Fitting a Nanobody to the Antitoxin RelB

Arginine is the signature residue of this site on the addiction module antitoxin RelB from Rickettsieae. It recurs along strands and loops, giving a positively charged surface interspersed with tyrosines and leucines. The binder is a 124-residue nanobody, and both chains are numbered sequentially. All structures and outcomes here come from computational modelling of the interface, not from measurement.

The target sequence is MEVNNVYNIIYLDKVTSRDIPKLSPPIKAMVKSAIEEKLLADPIKFGKPLRYNLKNSRSLRIGDYRVIYQIENITIQILKIGHRRDCYDYERS

The starting nanobody is QVQLVESGGGSVQAGGSLRLSCAASGSLENFIGMAWFRQAPGKGREGVAVIDSDTYYADAVKGRFTISQDNAKNTLYLQMNSLKPEDTAMYYCAAGVDDVDSIDDLDPEDAQYWGQGTQVTVSS

Co-folded model of the target and the binder:
């Protein structure tokens, strides 16, 4: 990485309070490791851009799980963590 | 519910072209991904092409088939060129599939909505 090659990670409150607690311990560890090893190293290379209502978001794939995030300057904001069948529904209740 | 209706199937000679259409009753922008599947007699349903933020194709159709969509018309397309007898199958439109890195990631069980299918028959 060049200048500004140190990203920081911020989790939305809903991710830490709802998404992460739903994960089993092995999955938590796997997701944490992927975020630290891939997103911090190169969040553009390792995540796939999404379209439409998620256009400014990217998806990191970890087996059947997804980490939905956005990049703003040097900040990686984690918006959702979940199973691929559930992670693209952003309806608020 | 969203309804999907395929059209454009038929019989053609090998080397010919067909364009399949899938008209949706609602906006295609509600779906991160859409796909075409096909099923030949006696075989399972297999992914042919998927469109999400990118496009992906089965190896057997790469360079010959093109998936696209027209959001103003709420229609998904599959342009099929250089058709071969092996392409003979019932073709299905699917909406609400997951984002993928390759066609192998495409799982029929992930689709939220299916069309009724349109038959494509390619004679030698």
């Amino acid at each position: 990485m060049e200048v500004n090659n140190v990203y920081n990670i911020i989790y939305l409150d809903k991710v830490t309070s709802r998404d992460i607690p739903k994960l089993s311990p092995p999955i938590k560890a796997m997701v944490k490791s992927a975020i630290e090893e891939k997103l911090l190293a190169d969040p553009i290379k390792f995540g796939k851009p999404l379209r439409y209502n998620l256009k400014n978001s990217r998806s990191l794939r970890i087996g059947d799980y997804r980490v939905i995030y956005q990049i703003e300057n040097i900040t990686i904001q984690i918006l959702k963590i979940g199973h691929r069948r559930d992670c693209y529904d952003y309806e608020r209740s | 519910q969203v309804q999907l209706v395929e059209s454009g199937g038929g019989s053609v000679q090998a080397g010919g072209s067909l364009r399949l259409s899938c008209a949706a009753s609602g906006s295609l922008e509600n779906f991160i991904g859409m796909a075409w599947f096909r099923q030949a007699p006696g075989k399972g349903r297999e992914g042919v092409a998927v469109i999400d933020s990118d496009t992906y194709y089965a190896d057997a159709v790469k360079g010959r088939f093109t998936i696209s969509q027209d959001n103003a018309k709420n229609t998904l397309y599959l342009q099929m060129n250089s058709l071969k007898p092996e392409d003979t199958a019932m073709y299905y439109c699917a909406a609400g599939v997951d984002d993928v890195d390759s066609i192998d990631d495409l799982d029929p069980e992930d689709a939220q909505y299916w069309g009724q299918g349109t038959q494509v028959t390619v004679s030698s």

Initially, CDR1 lies against target Tyr52 and Tyr88, CDR2 meets target Lys48 through Arg51, and the acidic CDR3 pairs with target Arg61, Arg66, Arg84 and Arg85. Substitutions are always in the nanobody, and each candidate is compared with the baseline, the best design so far.

The first candidate, Ile32 to Glu with Ile51 to Tyr, is predicted to bind worse. Both isoleucines hydrogen-bond through the backbone to target Arg51, and Ile32 also rests against target Leu54 and Tyr88. The variant has no reliable placement, so a charge on that nonpolar patch is only a possible cause.

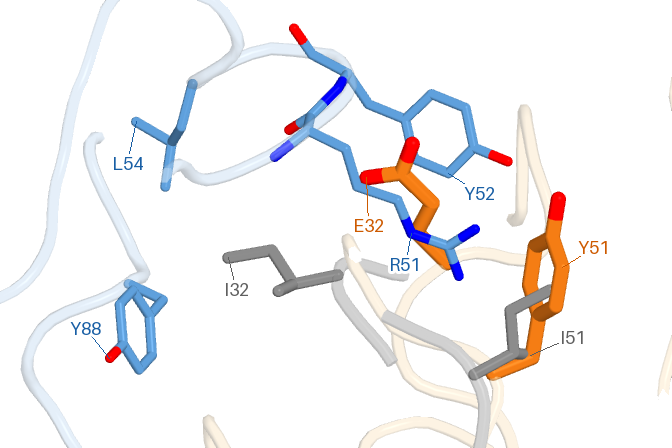
Ile32 to Glu and Ile51 to Tyr, overlaid on the baseline pose near target Arg51 and Tyr88, with old side chains gray, new ones orange and target residues blue. Dashes in these pictures mark polar contacts in a single prediction; the discussion ignores those that don't recur across predictions.

Changing both Val100 and Asp101 to Glu is computed to be unfavorable. In the baseline, the Val100 backbone bonds to target Lys48 and Asp101 forms a salt bridge with target Arg61. The new binding geometry is uncertain, but extra negative charge evidently does not guarantee a gain on this basic surface.

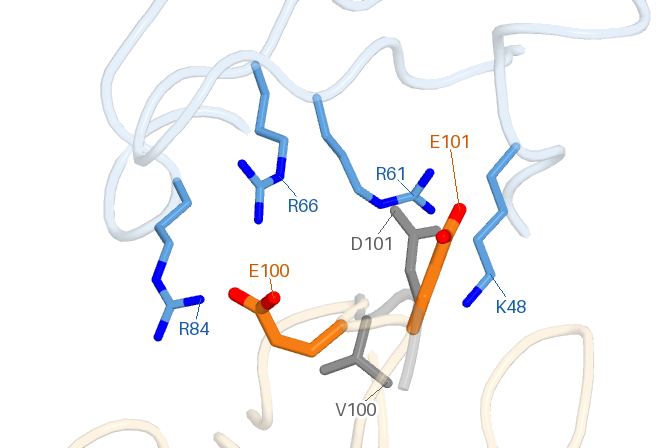
Val100 to Glu and Asp101 to Glu, overlaid on the baseline pose near target Lys48 and Arg61.

With Phe31 to Asn, Ile32 to Gln and Tyr56 to Gln, the candidate ranks lower. Phe31 only grazes the target, but Ile32 has its nonpolar contacts and Tyr56 hydrogen-bonds to target Lys48. No dependable complex emerges, and the cost cannot be divided among the amides.

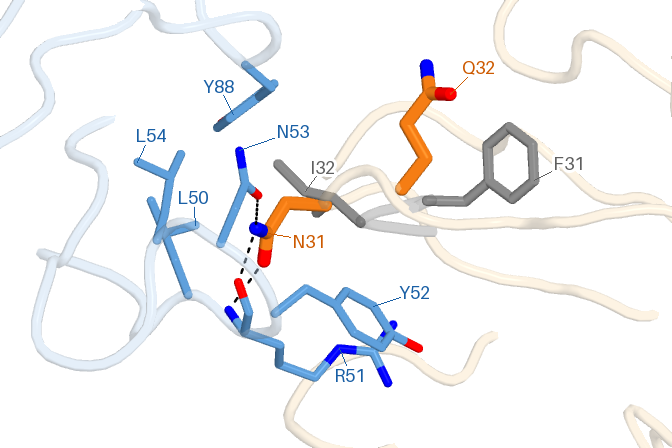
Ile32 to Gln and Phe31 to Asn near target Arg51, Tyr52, Leu54 and Tyr88.

Predicted binding is weaker for Leu28 to Tyr, Glu29 to Leu and Phe31 to Tyr. All three CDR1 positions adjoin target Tyr52, although only Glu29 makes substantial contact. Added bulk might disturb the loop, but the model is too uncertain to show it.

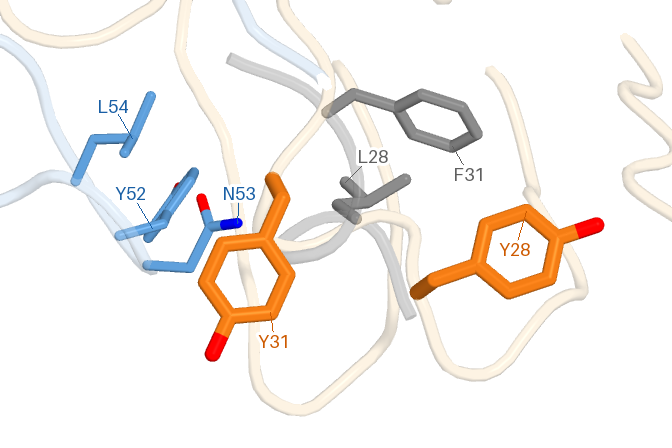
Phe31 to Tyr and Leu28 to Tyr, overlaid on the baseline pose near target Tyr52 and Asn53.

Glu29 to Ala, Val100 to Phe and Asp101 to Gly together leave predicted binding essentially unchanged. Ala29 still touches target Tyr52. Phe100 trades a backbone hydrogen bond for packing against target Lys48, Ser59, Arg61 and Arg66, while Gly101 gives up the Arg61 salt bridge. Gains and losses plausibly cancel, and the starting design remains the baseline.

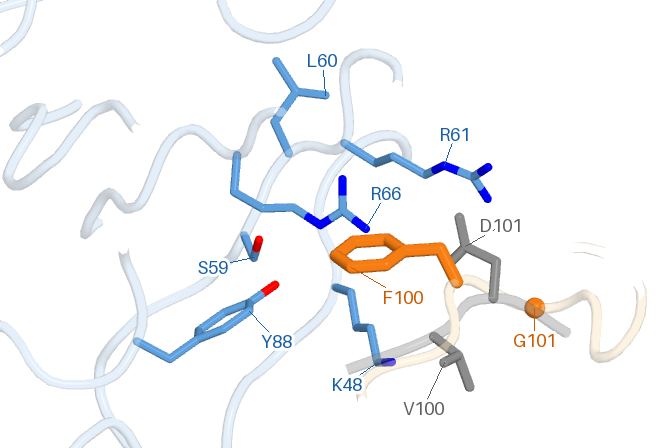
Val100 to Phe and Asp101 to Gly near target Lys48, Ser59, Arg61 and Arg66.

Asp54 to Glu with Asp98 to Pro is predicted to stabilize the complex greatly. Position 54 only brushes target Lys48 before and after. Pro98 surrenders a salt bridge to target Arg66, but keeps contact with target Arg84 and adds Tyr88. Next door, Asp99 gains hydrogen bonds to target Ser59 and Arg66. Proline restricts the backbone and may hold Asp99 in a productive position, although the two substitutions are not separated. Both enter the baseline.

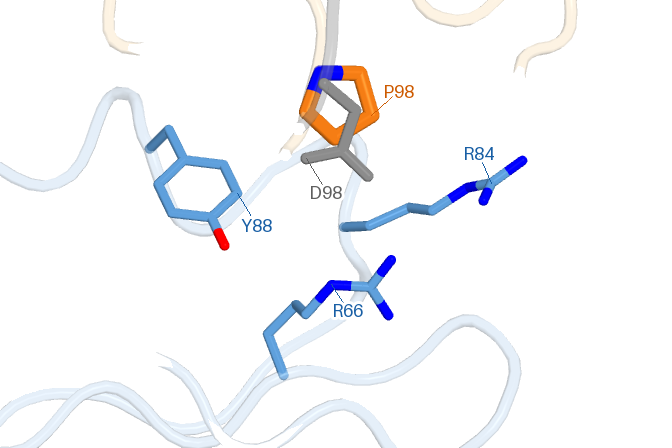
Asp98 to Pro near target Arg66, Arg84 and Tyr88.

Glu54 to Tyr with Pro98 to Lys ranks far lower. Tyr54 settles against target Lys48 and Pro49, but Lys98 scarcely reaches the Arg84 and Tyr88 that proline covered. Asp99 also loses its salt bridge to target Arg61, which now pairs with Asp105. A flexible cation among arginines may be unsettling CDR3.

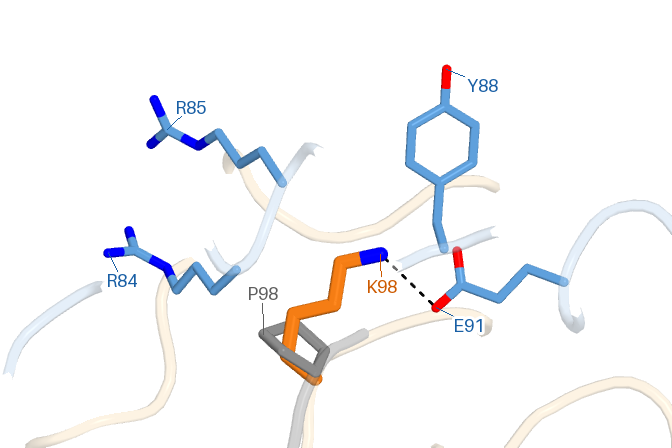
Pro98 to Lys near target Arg84, Arg85 and Tyr88.

The combination of Phe31 to Arg, Tyr56 to Asp and Asp105 to Leu is computed to be strongly unfavorable. Phe31 is peripheral, Tyr56 bonds to target Lys48, and the Asp105 backbone bonds to target Arg84. Without a trustworthy arrangement for the variant, these contacts do not identify the cause.

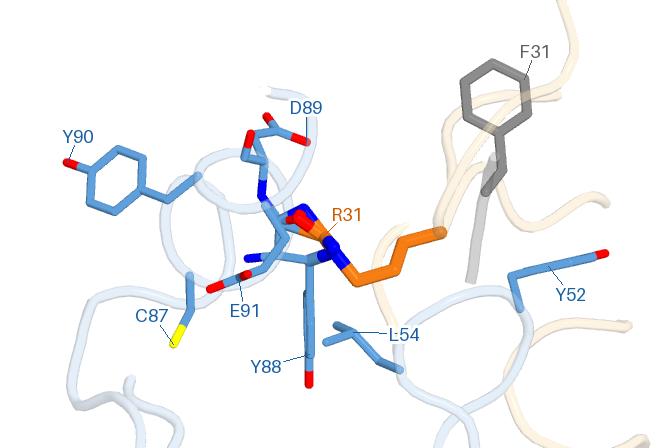
Phe31 to Arg near target Tyr52, Leu54, Tyr88 and Tyr90.

A candidate carrying Asp99 to Thr, Asp105 to Gly and Asp110 to Leu is predicted to bind much worse. Asp99 bridges target Arg61 and Arg66, Asp110 bridges target Arg84 and Arg85, and Asp105 lies at Arg84. Neutral side chains cannot form salt bridges, which probably explains why no convincing complex is found.

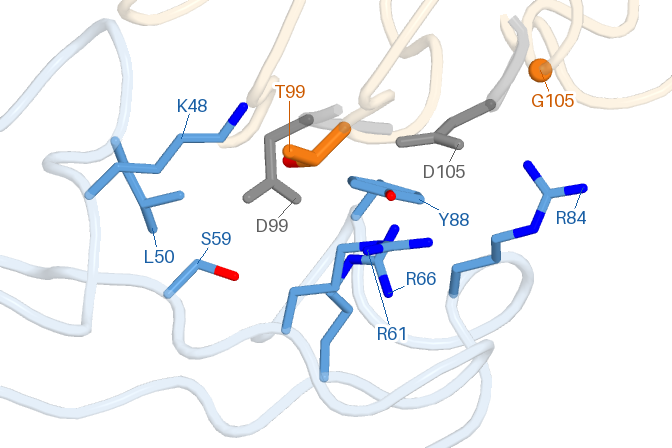
Asp99 to Thr and Asp105 to Gly near target Arg61, Arg66 and Arg84.

Predicted binding is stronger with Glu29 to Ser, Ile32 to Ala and Asp105 to Glu. Position 29 exchanges packing on target Tyr52 for a backbone hydrogen bond with target Asn53, and the binder's Asn30 now engages Asn53 too. Ala32 lets go of target Leu54 but keeps Arg51 and Tyr88, while Glu105 retains the bond to target Arg84. Smaller side chains may let CDR1 reseat, at the price of framework hydrogen bonds to target Tyr52. All three substitutions are carried forward.

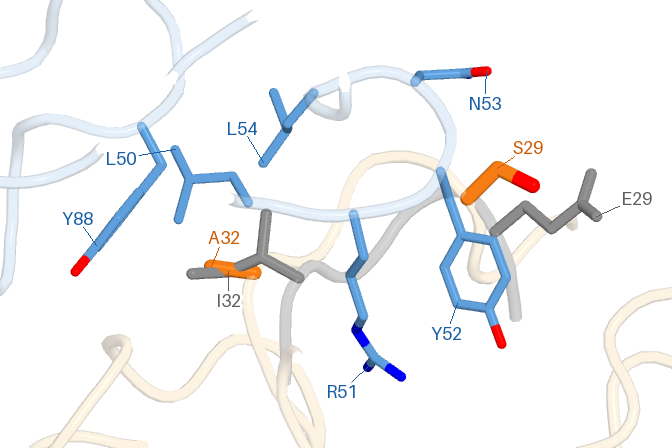
Ile32 to Ala and Glu29 to Ser near target Tyr52, Asn53, Leu54 and Tyr88.

Ser29 to Val with Ile51 to Leu is predicted to destabilize the complex severely. Val29 leans on target Tyr52 and Asn53 but lacks serine's backbone bond, and position 51 stays marginal. CDR1 makes new bonds to target Arg51, yet Asp99 loses its salt bridge to target Arg61. A shift of the whole binder could explain that distant loss.

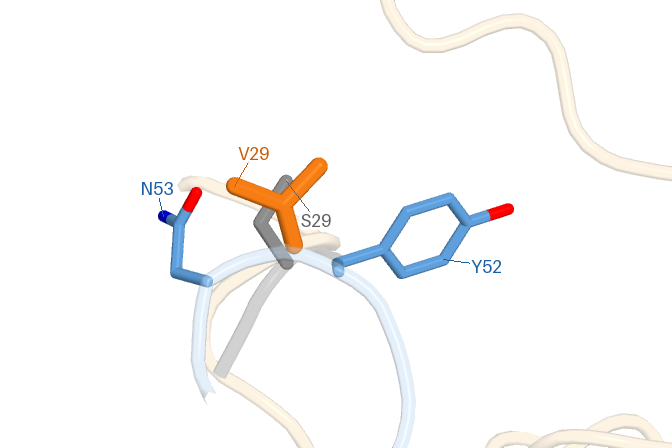
Ser29 to Val near target Tyr52 and Asn53.

Tyr56 to Asp with Asp107 to Val ranks higher. Asp56 drops the hydrogen bond to target Lys48 and finds no lasting partner, while Val107, like the aspartate by this stage, only skims target Arg85. The Asp52 backbone gains a bond to target Arg51 as Ala32 loses one. These contacts do not explain the gain. The pair joins the baseline, which suggests that Asp56 was not solely responsible for the earlier setback.

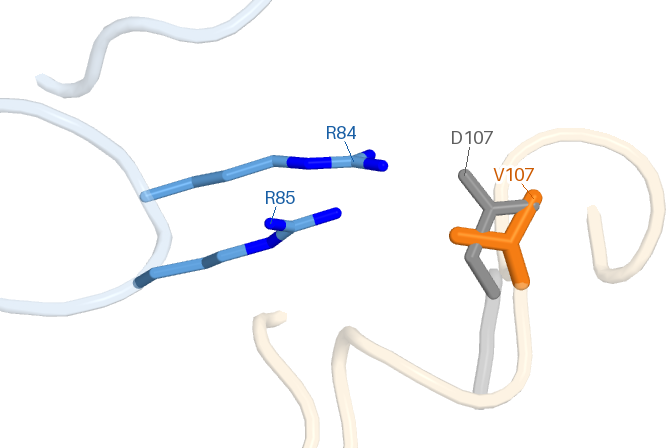
Asp107 to Val near target Arg84 and Arg85.

For Ser29 to Leu with Ser53 to Asp, predicted binding is far weaker. Ser29 sits against target Asn53, and Ser53 hydrogen-bonds to the backbone of target Pro49. Aspartate cannot donate a hydrogen bond to a carbonyl as serine can, though the variant's uncertain placement leaves either substitution suspect.

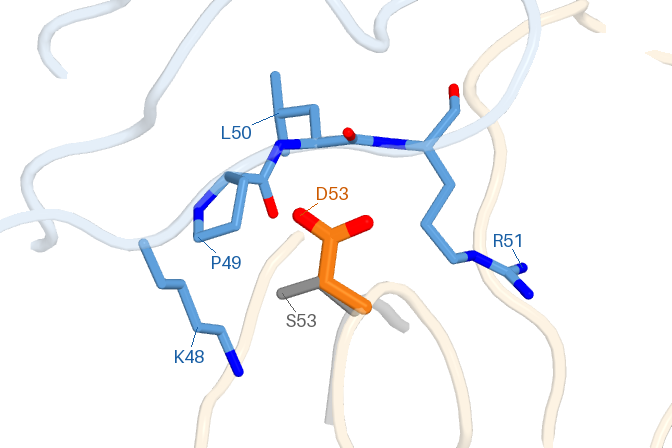
Ser53 to Asp, overlaid on the baseline pose near target Lys48, Pro49 and Arg51.

Ser53 to Ile with Pro98 to Lys is computed to be highly unfavorable. It removes both the hydroxyl serving target Pro49 and the ring lying against target Arg84 and Tyr88. The model settles on no clear geometry, and either loss could contribute.

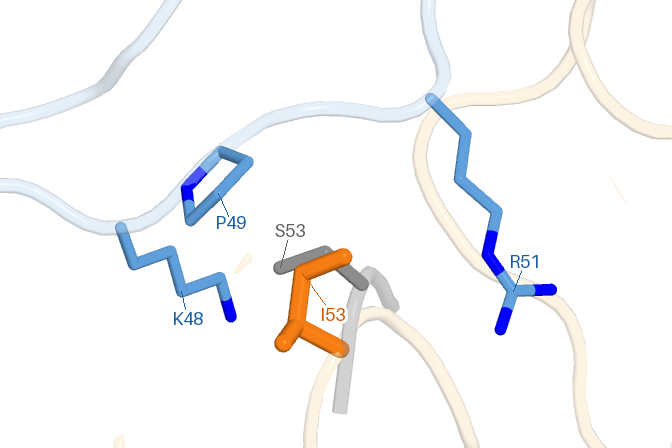
Ser53 to Ile near target Lys48, Pro49 and Arg51.

The candidate with Ala32 to Val and Pro98 to Phe ranks much lower, and its placement is unreliable. Both original residues touch target Tyr88, so enlarging them together may crowd that ring. Since the larger Ile32 was compatible with Pro98, phenylalanine is the likelier problem.

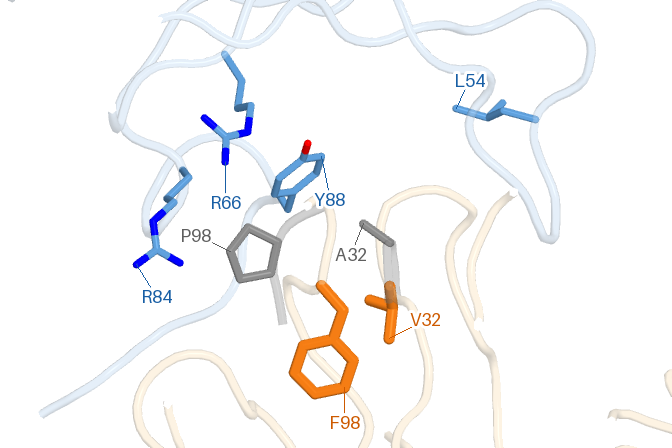
Ala32 to Val and Pro98 to Phe near target Arg84 and Tyr88.

Glu54 to Asp with Pro98 to Gly is predicted to bind far worse, again without a credible complex. In this baseline Glu54 forms a salt bridge with target Lys48, which the shorter aspartate may miss. Glycine offers neither proline's packing on target Arg84 and Tyr88 nor its rigidity.

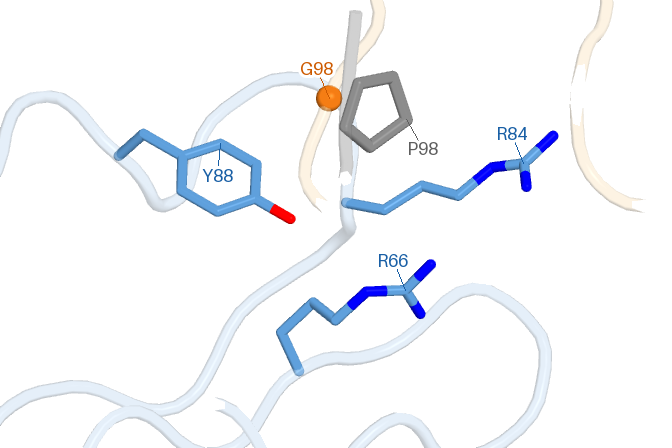
Pro98 to Gly, overlaid on the baseline pose near target Arg66, Arg84 and Tyr88.

The best design therefore carries Ser29, Ala32, Glu54, Asp56, Pro98, Glu105 and Val107. It ranks far above the start, and its interface is predicted with confidence.

Its sequence is QVQLVESGGGSVQAGGSLRLSCAASGSLSNFAGMAWFRQAPGKGREGVAVIDSETDYADAVKGRFTISQDNAKNTLYLQMNSLKPEDTAMYYCAAGVPDVDSIDELVPEDAQYWGQGTQVTVSS

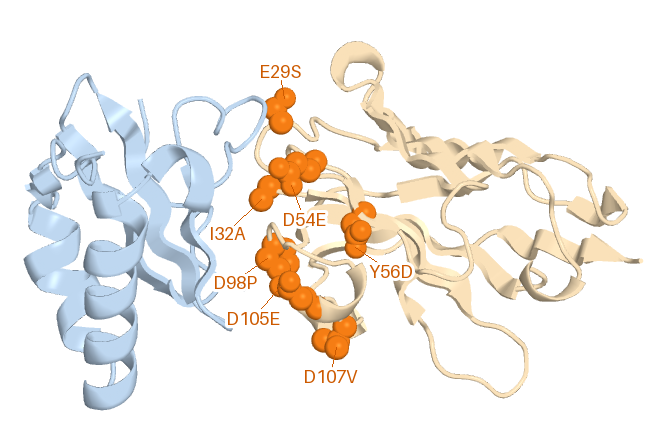
The final complex, with the target pale blue, the binder pale orange and side chains that differ from the start as orange spheres.

For this target, the predictions favor precisely placed carboxylates. In CDR3, Asp99 meets target Arg61 and Arg66, supported by Asp101, and Asp110 meets target Arg84 and Arg85. In CDR2, Asp52 and Glu54 pair with target Lys48, while the small hydroxyl of Ser53 serves target Pro49. Compact side chains complete the fit: Pro98 and Ala32 against target Tyr88, and Ser29 beside Asn30 at target Asn53.

The predictions disfavor replacing Pro98 with a cationic, aromatic or flexible residue, stripping the acids from CDR3, losing Ser53, or putting branched hydrophobic residues at position 29. Because every candidate combines substitutions, these preferences remain inferences about individual positions.